The target is an RNA polymerase sigma factor of the sigma-70 family from Megasphaera, possibly just one domain of it.

Target sequence: MAVPLYPGGTPHFKEVRSMDTIRHYIREMQQGDMRNVGTLIEMFQPFMWKLTRQHRDILEQDEIQSICTIAVFEGAKEYDLASDVKAVYYFFSKMSNAVRREIRRTLLMRMQLRKGEQQEVQYFVCPVDDIAYAQLVYFIEEVIKDKTPMEKDIIRDYLHRSYTFRDLGKKYNITAKKASRIVHRLLEELRREWKK

Starting nanobody, numbered sequentially along the chain: EVQLVESGGGLVQAGGSLRLSCAASGFTVSNNVMTWYRQAPGKEREWVAAILPSGGTNYADSVKGRFTISRDNSKNTVYLQMNSLKPEDTAVYYCNVVIFDEDVNYDEYWGQGTQVTVSS

Folding the sequences together gives this model.
């Protein structure tokens, strides 16, 4: 069965269930032969590096590597070899979604103050698992929409780029103490709105 | 443009040897998993061997111990040394690469193939 070329993008026409190298490795793994697990993971290294570049401010390279490796291994066991979807796009989706879940988890943890200041919040168990990354980003932006441009940039840098209060002080020409007050006030607003 | 050109096939007596070459252009061989496949008439394409960026290698059970995959990075070329050839090794041999580009396209490329015929 053949699928013609499409004008949107550059998909190469192939028979939908045609043999390819990635499907070969998946078939081996589903039959219990693990000799090429490392081969499959190395084929996806360029995509893992792309995800690392996109999200380095939130997750470390080793974290992204680990998340993606697990996603590839689990995806190889789950992938339906009769599927119309090319295996490579299935794995891109699995890896991207796993990374986004961890980003969401990390951002929620950063919205909870330092350990000594977070007595009533279980910072990563319940809310992280249920919320898509895009929904979390939307929530943060809605809560801060009426803040000054500087306040918005300060909280964005704190949450998305791992800036310390000293870093924020240098960037925005304010004291680290003032940066801390701004961030903690905005975090309290975020937590209050989250519980509604 | 990505291209793979196989060469070195031919007719050989059982027990003989051949060395196949895959000259690559448009990408760097050492940065990618390079694979040999083969296809006998009327049969499905069969995975034969792979060489990884790390230099690691993997072989199908049917060729393990007889075939050796290697590469020469200065020539951007992959080799398949085939020893102790058997009539069942008769096939068209294809070089293969799967490449990820920067725009999230992920394509698989094949050479035109080189015929290996092993006579008894």
């Amino acid at each position: 069965m053949a699928v013609p070329l499409y004008p949107g993008g550059t998909p190469h026409f192939k028979e939908v269930r045609s043999m390819d190298t990635i499907r070969h490795y998946i078939r081996e793994m589903q039959q219990g032969d693990m000799r090429n697990v490392g081969t499959l993971i190395e084929m996806f290294q360029p995509f893992m590096w792309k995800l690392t570049r996109q999200h380095r401010d939130i997750l470390e390279q080793d974290e992204i590597q680990s998340i993606c490796t697990i996603a590839v291994f689990e995806g190889a066991k789950e992938y339906d070899l009769a599927s119309d979807v090319k295996a490579v796009y299935y794995f891109f989706s699995k890896m991207s979604n796993a990374v986004r879940r961890e980003i969401r988890r990390t951002l929620l943890m950063r919205m909870q103050l330092r350990k000594g200041e977070q007595q009533e919040v279980q910072y990563f168990v319940c809310p992280v698992d249920d919320i898509a990354y895009a929904q979390l980003v939307y929530f943060i932006e809605e809560v801060i929409k009426d803040k000054t441009p500087m306040e918005k940039d300060i909280i964005r840098d704190y949450l998305h780029r791992s800036y310390t209060f000293r870093d924020l002080g240098k960037k925005y020409n304010i004291t680290a103490k003032k940066a801390s007050r701004i961030v903690h006030r905005l975090l309290e607003e975020l937590r209050r709105e989250w519980k509604k | 443009e990505v291209q793979l050109v196989e060469s070195g096939g031919g007719l050989v007596q059982a027990g003989g040897s051949l060395r196949l070459s895959c000259a690559a252009s448009g990408f760097t061989v050492s940065n990618n998993v390079m694979t040999w496949y083969r296809q006998a008439p009327g049969k499905e394409r069969e995975w034969v061997a792979a060489i990884l960026p790390s230099g690691g290698t993997n072989y199908a059970d049917s060729v393990k111990g007889r075939f050796t995959i290697s590469r020469d990075n200065s020539k951007n070329t992959v080799y398949l040394q085939m020893n102790s050839l058997k009539p069942e090794d008769t096939a068209v041999y294809y070089c293969n690469v799967v490449i990820f580009d920067e725009d999230v396209n992920y394509d698989e490329y094949w050479g035109q193939g080189t015929q290996v015929t092993v006579s008894s």

The structures and outcomes below are computed predictions, plausible but untested by experiment.

Step 1 applies L52→I in CDR2 and Y106→F in CDR3 of the nanobody, and the pair is predicted to be harmless, with no real gain. I52 lies against the target's T39 and E42 just as leucine does. Y106 rests only on target V88, whereas F106, without the hydroxyl and in a shifted pose, also reaches I22, M43 and F92. That wider hydrophobic contact brings no net advantage, so the starting design remains the incumbent, the best design so far.

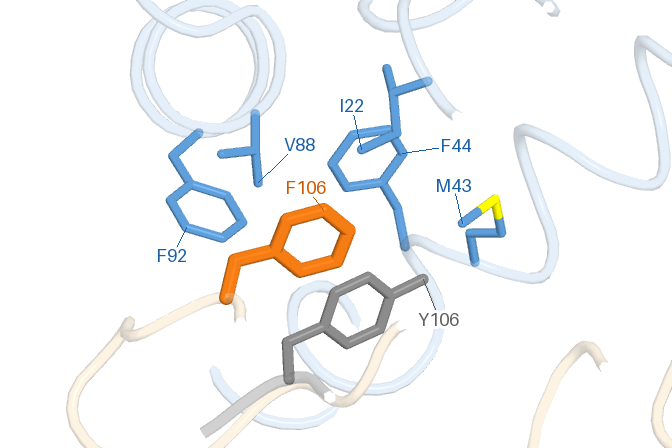
Y106→F near target I22, M43, F44, V88 and F92, with the old side chain in gray, the new one in orange and target residues in blue. Each close-up shows one of several predicted models, with close polar atoms joined by dashes; the text counts only contacts that most of the models share.

Step 2 combines N105→Q and E108→R in CDR3 and is expected to hurt badly, leaving no reliable binding pose. N105 has no lasting contact to lose. E108 sits near the target's D20, a like charge, so arginine looks attractive on paper. But the glutamate also packs against target T21 and hydrogen-bonds to it, backbone included. Arginine cannot accept hydrogen bonds as a carboxylate does, which may outweigh any relief from repulsion.

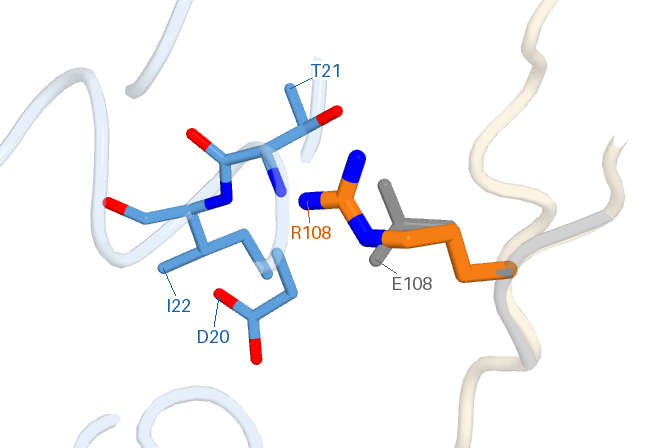
E108→R overlaid on the incumbent's pose, beside target D20, T21 and I22.

In step 3, F100→W and E108→V, both in CDR3, are predicted to be severely damaging, and no convincing complex forms. F100 lies on the target's P46, F47 and F92, where a larger ring may fit awkwardly. Valine at 108 removes the charge next to target D20 but also the carboxylate that bonds to T21. Either mutation could be responsible.

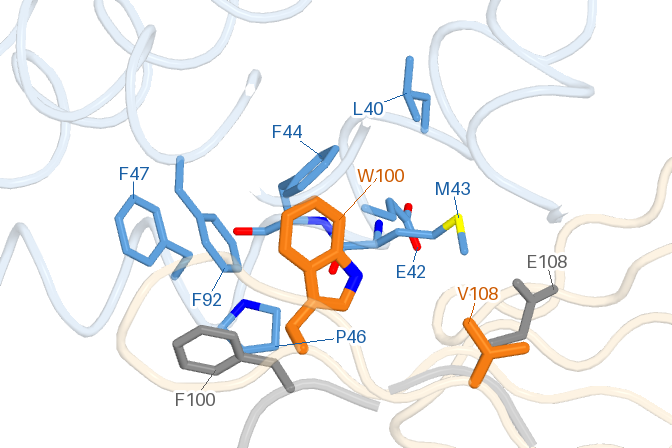
E108→V and F100→W overlaid on the incumbent's pose, with target residues including M43, P46, F47 and F92.

Step 4 brings T35→G in CDR1 and D107→N in CDR3, which are predicted to diminish binding sharply. The model cannot place the variant with confidence. T35 only grazes the target's Y25 and D107 has no steady partner, so the contacts do not explain this. Glycine might destabilize the nanobody's own strand.

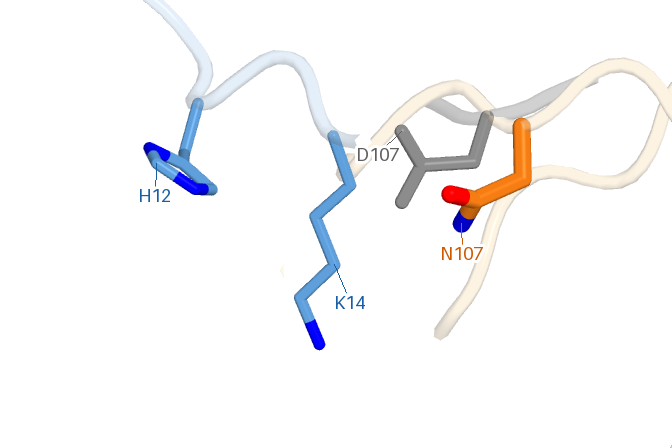
D107→N, with target H12 and K14.

Step 5, N58→L in CDR2 with Y106→W in CDR3, is predicted to be very harmful and yields no dependable pose. The amide of N58 hydrogen-bonds to the target's N36 and T39, which a leucine side chain cannot do. Tryptophan also adds bulk where Y106 meets target V88, so the loss may have both polar and steric causes.

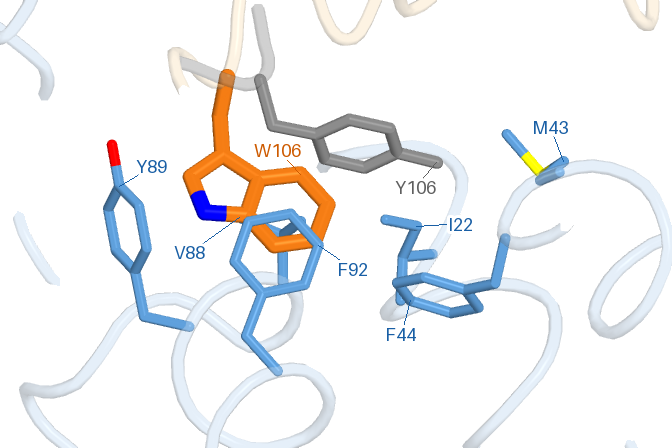
Y106→W overlaid on the incumbent's pose, with target residues including I22, V88, Y89 and F92.

Step 6 changes neighboring CDR2 residues, L52→Q and P53→D. This is expected to hurt a great deal, with the docking becoming uncertain. L52 packs against the target's T39 and E42, and P53 against E42. Both nonpolar contacts turn polar, and the aspartate would bring a negative charge up to that glutamate. Losing proline may loosen the loop as well.

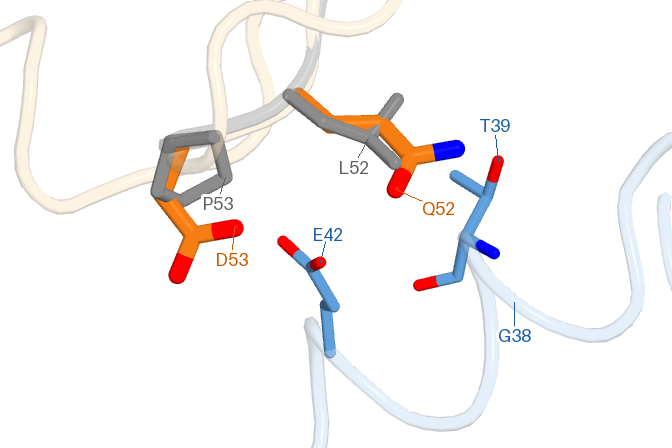
L52→Q and P53→D overlaid on the incumbent's pose, facing target G38, T39 and E42.

With S54→G and Y59→F, also in CDR2, step 7 is predicted to be highly damaging and gives no trustworthy pose. S54 merely brushes the target's E42. Y59 bonds to target R35 through its backbone, which phenylalanine retains. The contacts offer little explanation, though glycine could alter the loop's shape.

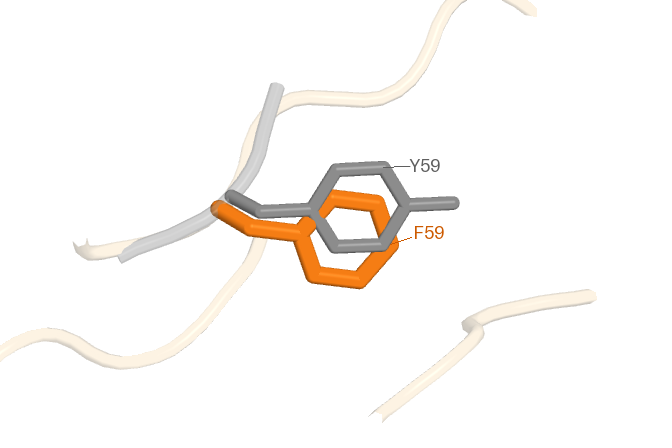
Y59→F, with no target residue near enough to be drawn.

Step 8 pairs L52→I with Y59→N in CDR2 and is predicted to be tolerated, about level with the incumbent. I52 again keeps the packing on target T39 and E42, suggesting that either aliphatic side chain serves. N59 only skims target R35, so the backbone hydrogen bond made by Y59 appears dispensable. This also makes the tyrosine's hydroxyl a less likely culprit in step 7. The starting design stays in place.

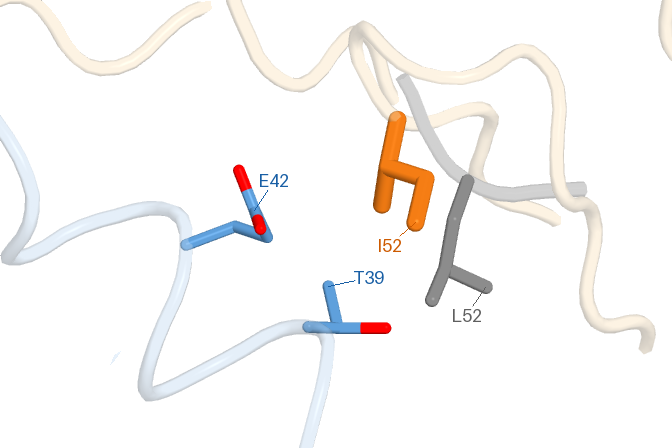
L52→I against target T39 and E42.

Step 9 introduces G56→S in CDR2 and F100→I in CDR3, and together they are predicted to boost binding. Position 56 has no steady contact before or after. At 100, the ring on the target's P46, F47 and F92 gives way to an isoleucine on M43, F44 and F92. The pose shifts, the nanobody's E102 now packs against target K50, and its D103 forms a salt bridge with that lysine.

A branched aliphatic side chain may nest better in this hydrophobic patch and let the acidic part of CDR3 settle, although a contribution from S56 cannot be excluded. Both mutations are carried forward in the new incumbent.

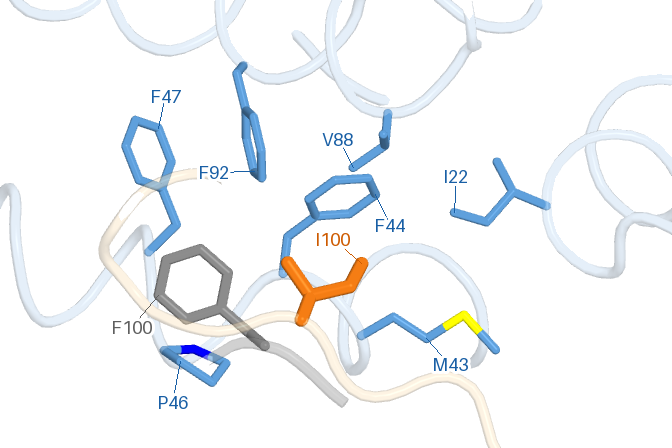
F100→I among target residues including M43, F44, P46, F47 and F92.

In step 10, the CDR3 mutations I100→W and N105→Y are predicted to diminish binding greatly. W100 leaves the target's M43 and F44 and lies on P46, F47, K50 and F92. Y105 reaches target Y6, P7 and R166, where asparagine had no steady partner.

The pose moves, adding packing of nanobody N58 on target N36 and of nanobody Y106 on target F92. However, the nanobody's W47 and Y59 lose their contacts with target R35, and its E102 no longer packs on target K50. The big rings seem to win new surface at the expense of the existing fit.

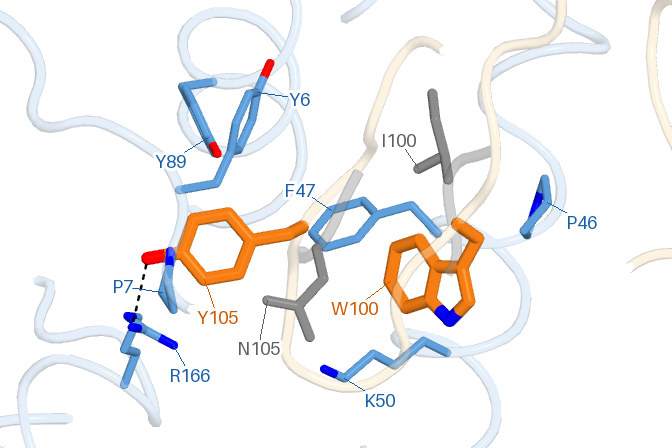
I100→W and N105→Y, with the old binder overlaid on the new pose, near target Y6, P7, P46, F47, K50, Y89 and R166.

Step 11 makes P53→R in CDR2 and V98→I in CDR3 and is predicted to be harmful, though less drastically. Locally, both look like gains. Where proline now barely reaches the target's E42, arginine adds a backbone hydrogen bond to it and packs on target E42 and W49. I98 keeps valine's contacts with target T21 and M43 and adds I22.

The cost appears in the framework. Nanobody Y37 loses its hydrogen bond to target T21, and nanobody W47 loses both its bond to and its packing on target Y25. The extra bulk may be levering the framework off that helix.

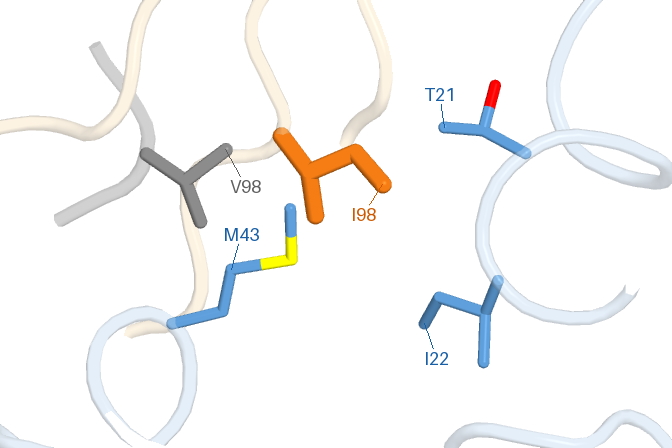
V98→I beside target T21, I22 and M43.

Step 12, T35→M in CDR1 plus N58→Y in CDR2, is expected to hurt severely, and no credible pose remains. Methionine is much longer than the threonine that grazes target Y25. Tyrosine replaces the compact amide bonded to target N36 and T39, and its hydroxyl is probably too far out to substitute. As in step 5, losing N58 accompanies a large drop, but not in isolation.

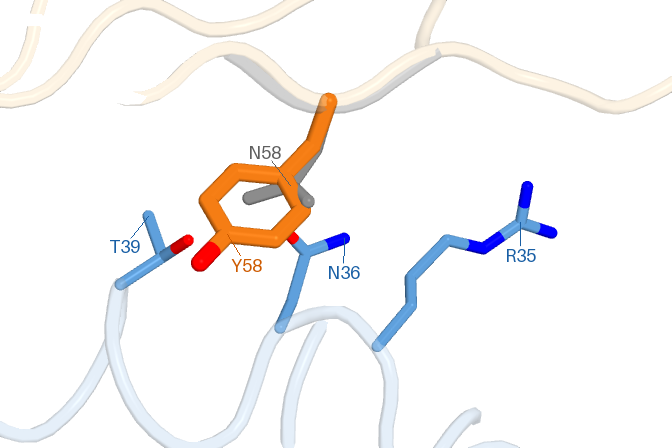
N58→Y overlaid on the incumbent's pose, near target R35, N36 and T39.

Step 13 trims two side chains, V33→A in CDR1 and I100→V in CDR3. The result is predicted to be strongly damaging, without a well-defined complex. V33 covers the target's T39 and M43, while I100 covers M43, F44 and F92. Shortening both probably leaves the area around that methionine underpacked.

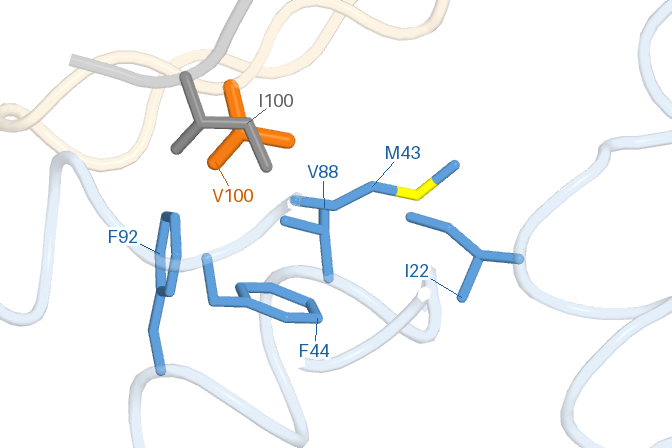
I100→V with target I22, M43, F44, V88 and F92.

For step 14, L52→E in CDR2 and D101→Y in CDR3 are predicted to weaken binding drastically, to the point that the pose is unresolved. Glutamate would replace leucine's packing on target T39 and E42 with a like charge beside E42, echoing step 6. D101 has only glancing contact with target P46 and F47, and a tyrosine there might crowd them or reshape the loop.

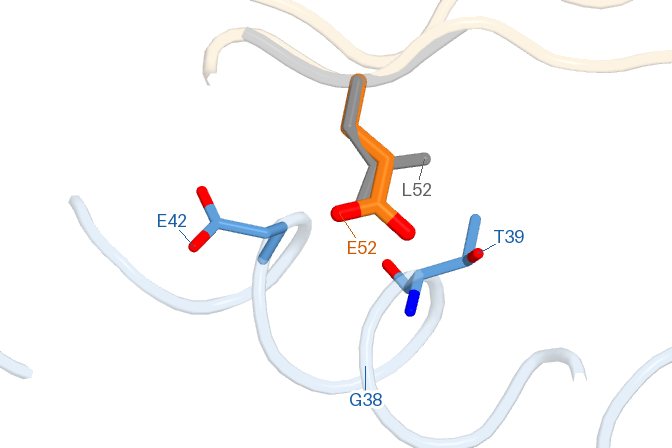
L52→E overlaid on the incumbent's pose, facing target G38, T39 and E42.

Step 15 joins I100→V to Y106→R in CDR3 and is predicted to be very harmful, again with no reliable placement. Valine has less reach toward the target's M43, F44 and F92. Y106 now packs on target K86 and V88, so arginine would put a positive charge beside a lysine and a hydrophobic residue. Valine at 100 is shared with step 13, which makes it a suspect without proving the case.

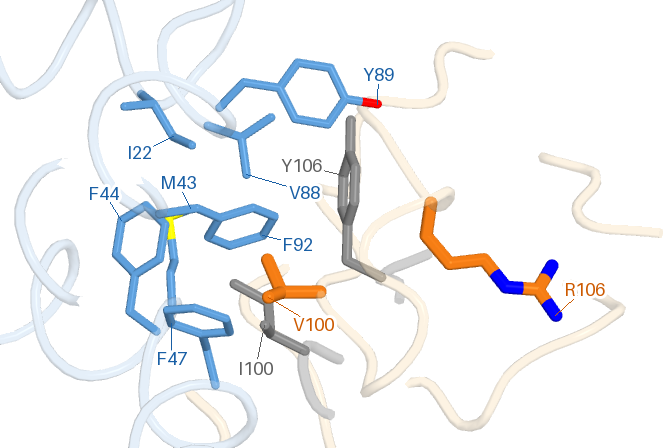
I100→V and Y106→R, with target residues including M43, F44, V88, Y89 and F92.

In step 16, T35→I in CDR1 and E102→N in CDR3 are expected to hurt heavily, and the model finds no convincing pose. E102 packs on the target's P46 and K50, makes a backbone hydrogen bond with K50 and forms a salt bridge with target R53. Asparagine is shorter and neutral, so it cannot keep that bridge. The nanobody's T35 hardly meets target Y25, yet glycine, methionine and isoleucine there have all accompanied large losses, so it may have a structural role.

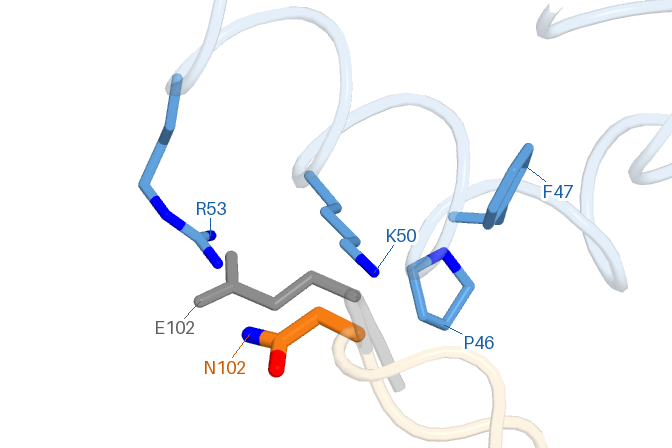
E102→N near target P46, F47, K50 and R53.

Step 17 tests A50→W in CDR2 with E108→R in CDR3, a pair predicted to be severely damaging that leaves the docking in doubt. A50 just brushes the target's Y25, and there may be no room for an indole. Arginine again removes the carboxylate that bonds to target T21. Every replacement of E108 has come with a collapse, though always alongside another mutation.

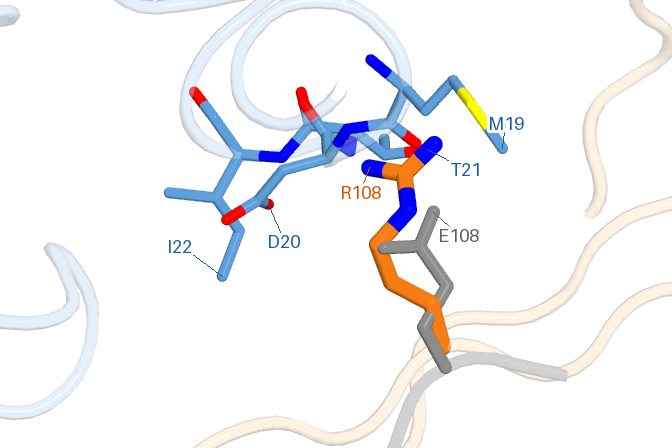
E108→R overlaid on the incumbent's pose, with target M19, D20, T21 and I22.

Step 18 applies V104→G and Y106→F in CDR3, and the combination is predicted to be advantageous. V104 packs on the target's F47, Y89 and F92, while glycine only skims F47 and F92. F106 keeps tyrosine's contacts with target K86 and V88 and picks up Y89. Nanobody E102 loses its packing on target K50.

Removing the valine may let the loop relax and the phenyl ring settle against target Y89. Y106→F gave no net gain in step 1, with a different partner and background, so it cannot take the credit alone. Both mutations are kept.

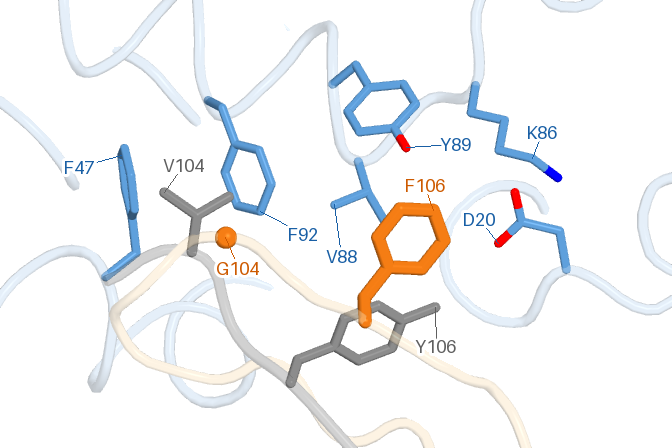
Y106→F and V104→G, with target D20, F47, K86, V88, Y89 and F92.

The step 18 design is the best overall, carrying G56→S, F100→I, V104→G and Y106→F. It is predicted to bind far better than the starting nanobody, though confidence in its modelled interface is only moderate.

Final sequence: EVQLVESGGGLVQAGGSLRLSCAASGFTVSNNVMTWYRQAPGKEREWVAAILPSGSTNYADSVKGRFTISRDNSKNTVYLQMNSLKPEDTAVYYCNVVIIDEDGNFDEYWGQGTQVTVSS

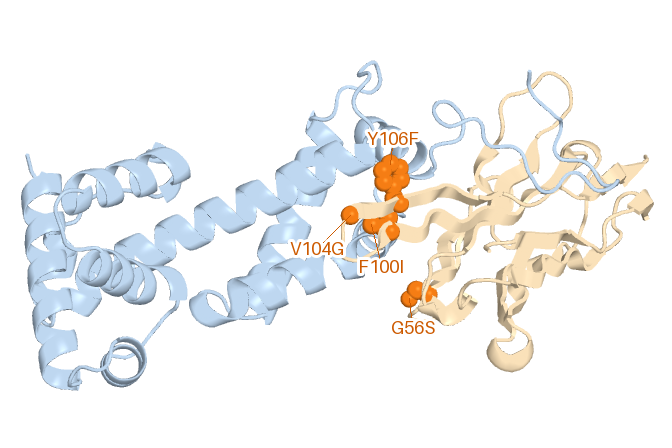
The whole final complex, with the target in pale blue, the nanobody in pale orange and the side chains that differ from the start as orange spheres.

The predictions favor closely sized hydrophobic side chains over the target's M43, F44 and F92. On the nanobody, that means isoleucine at 100, flanked by valines at 33 and 98. Phenylalanine at 106, together with glycine at 104, suits the nearby target surface of K86, V88 and Y89. At nanobody position 52, either leucine or isoleucine serves against target T39.

Around this core, the predictions favor keeping the polar partners. The nanobody's Y37, N96 and E108 hydrogen-bond to target T21, its W47 holds target Y25, and its N58 bonds to target N36 and T39. Its acidic D61, E102 and D103 pair with the target's R35, R53 and K50, respectively.

With the caveat that every mutation was tested in a pair, the predictions argue against tryptophan or valine at nanobody position 100, tryptophan or arginine at 106, acids facing target E42, and bulkier residues that displace the framework. They also favor leaving the nanobody's T35 and A50 alone despite their slight contacts, and retaining its E108 despite the like charge on target D20.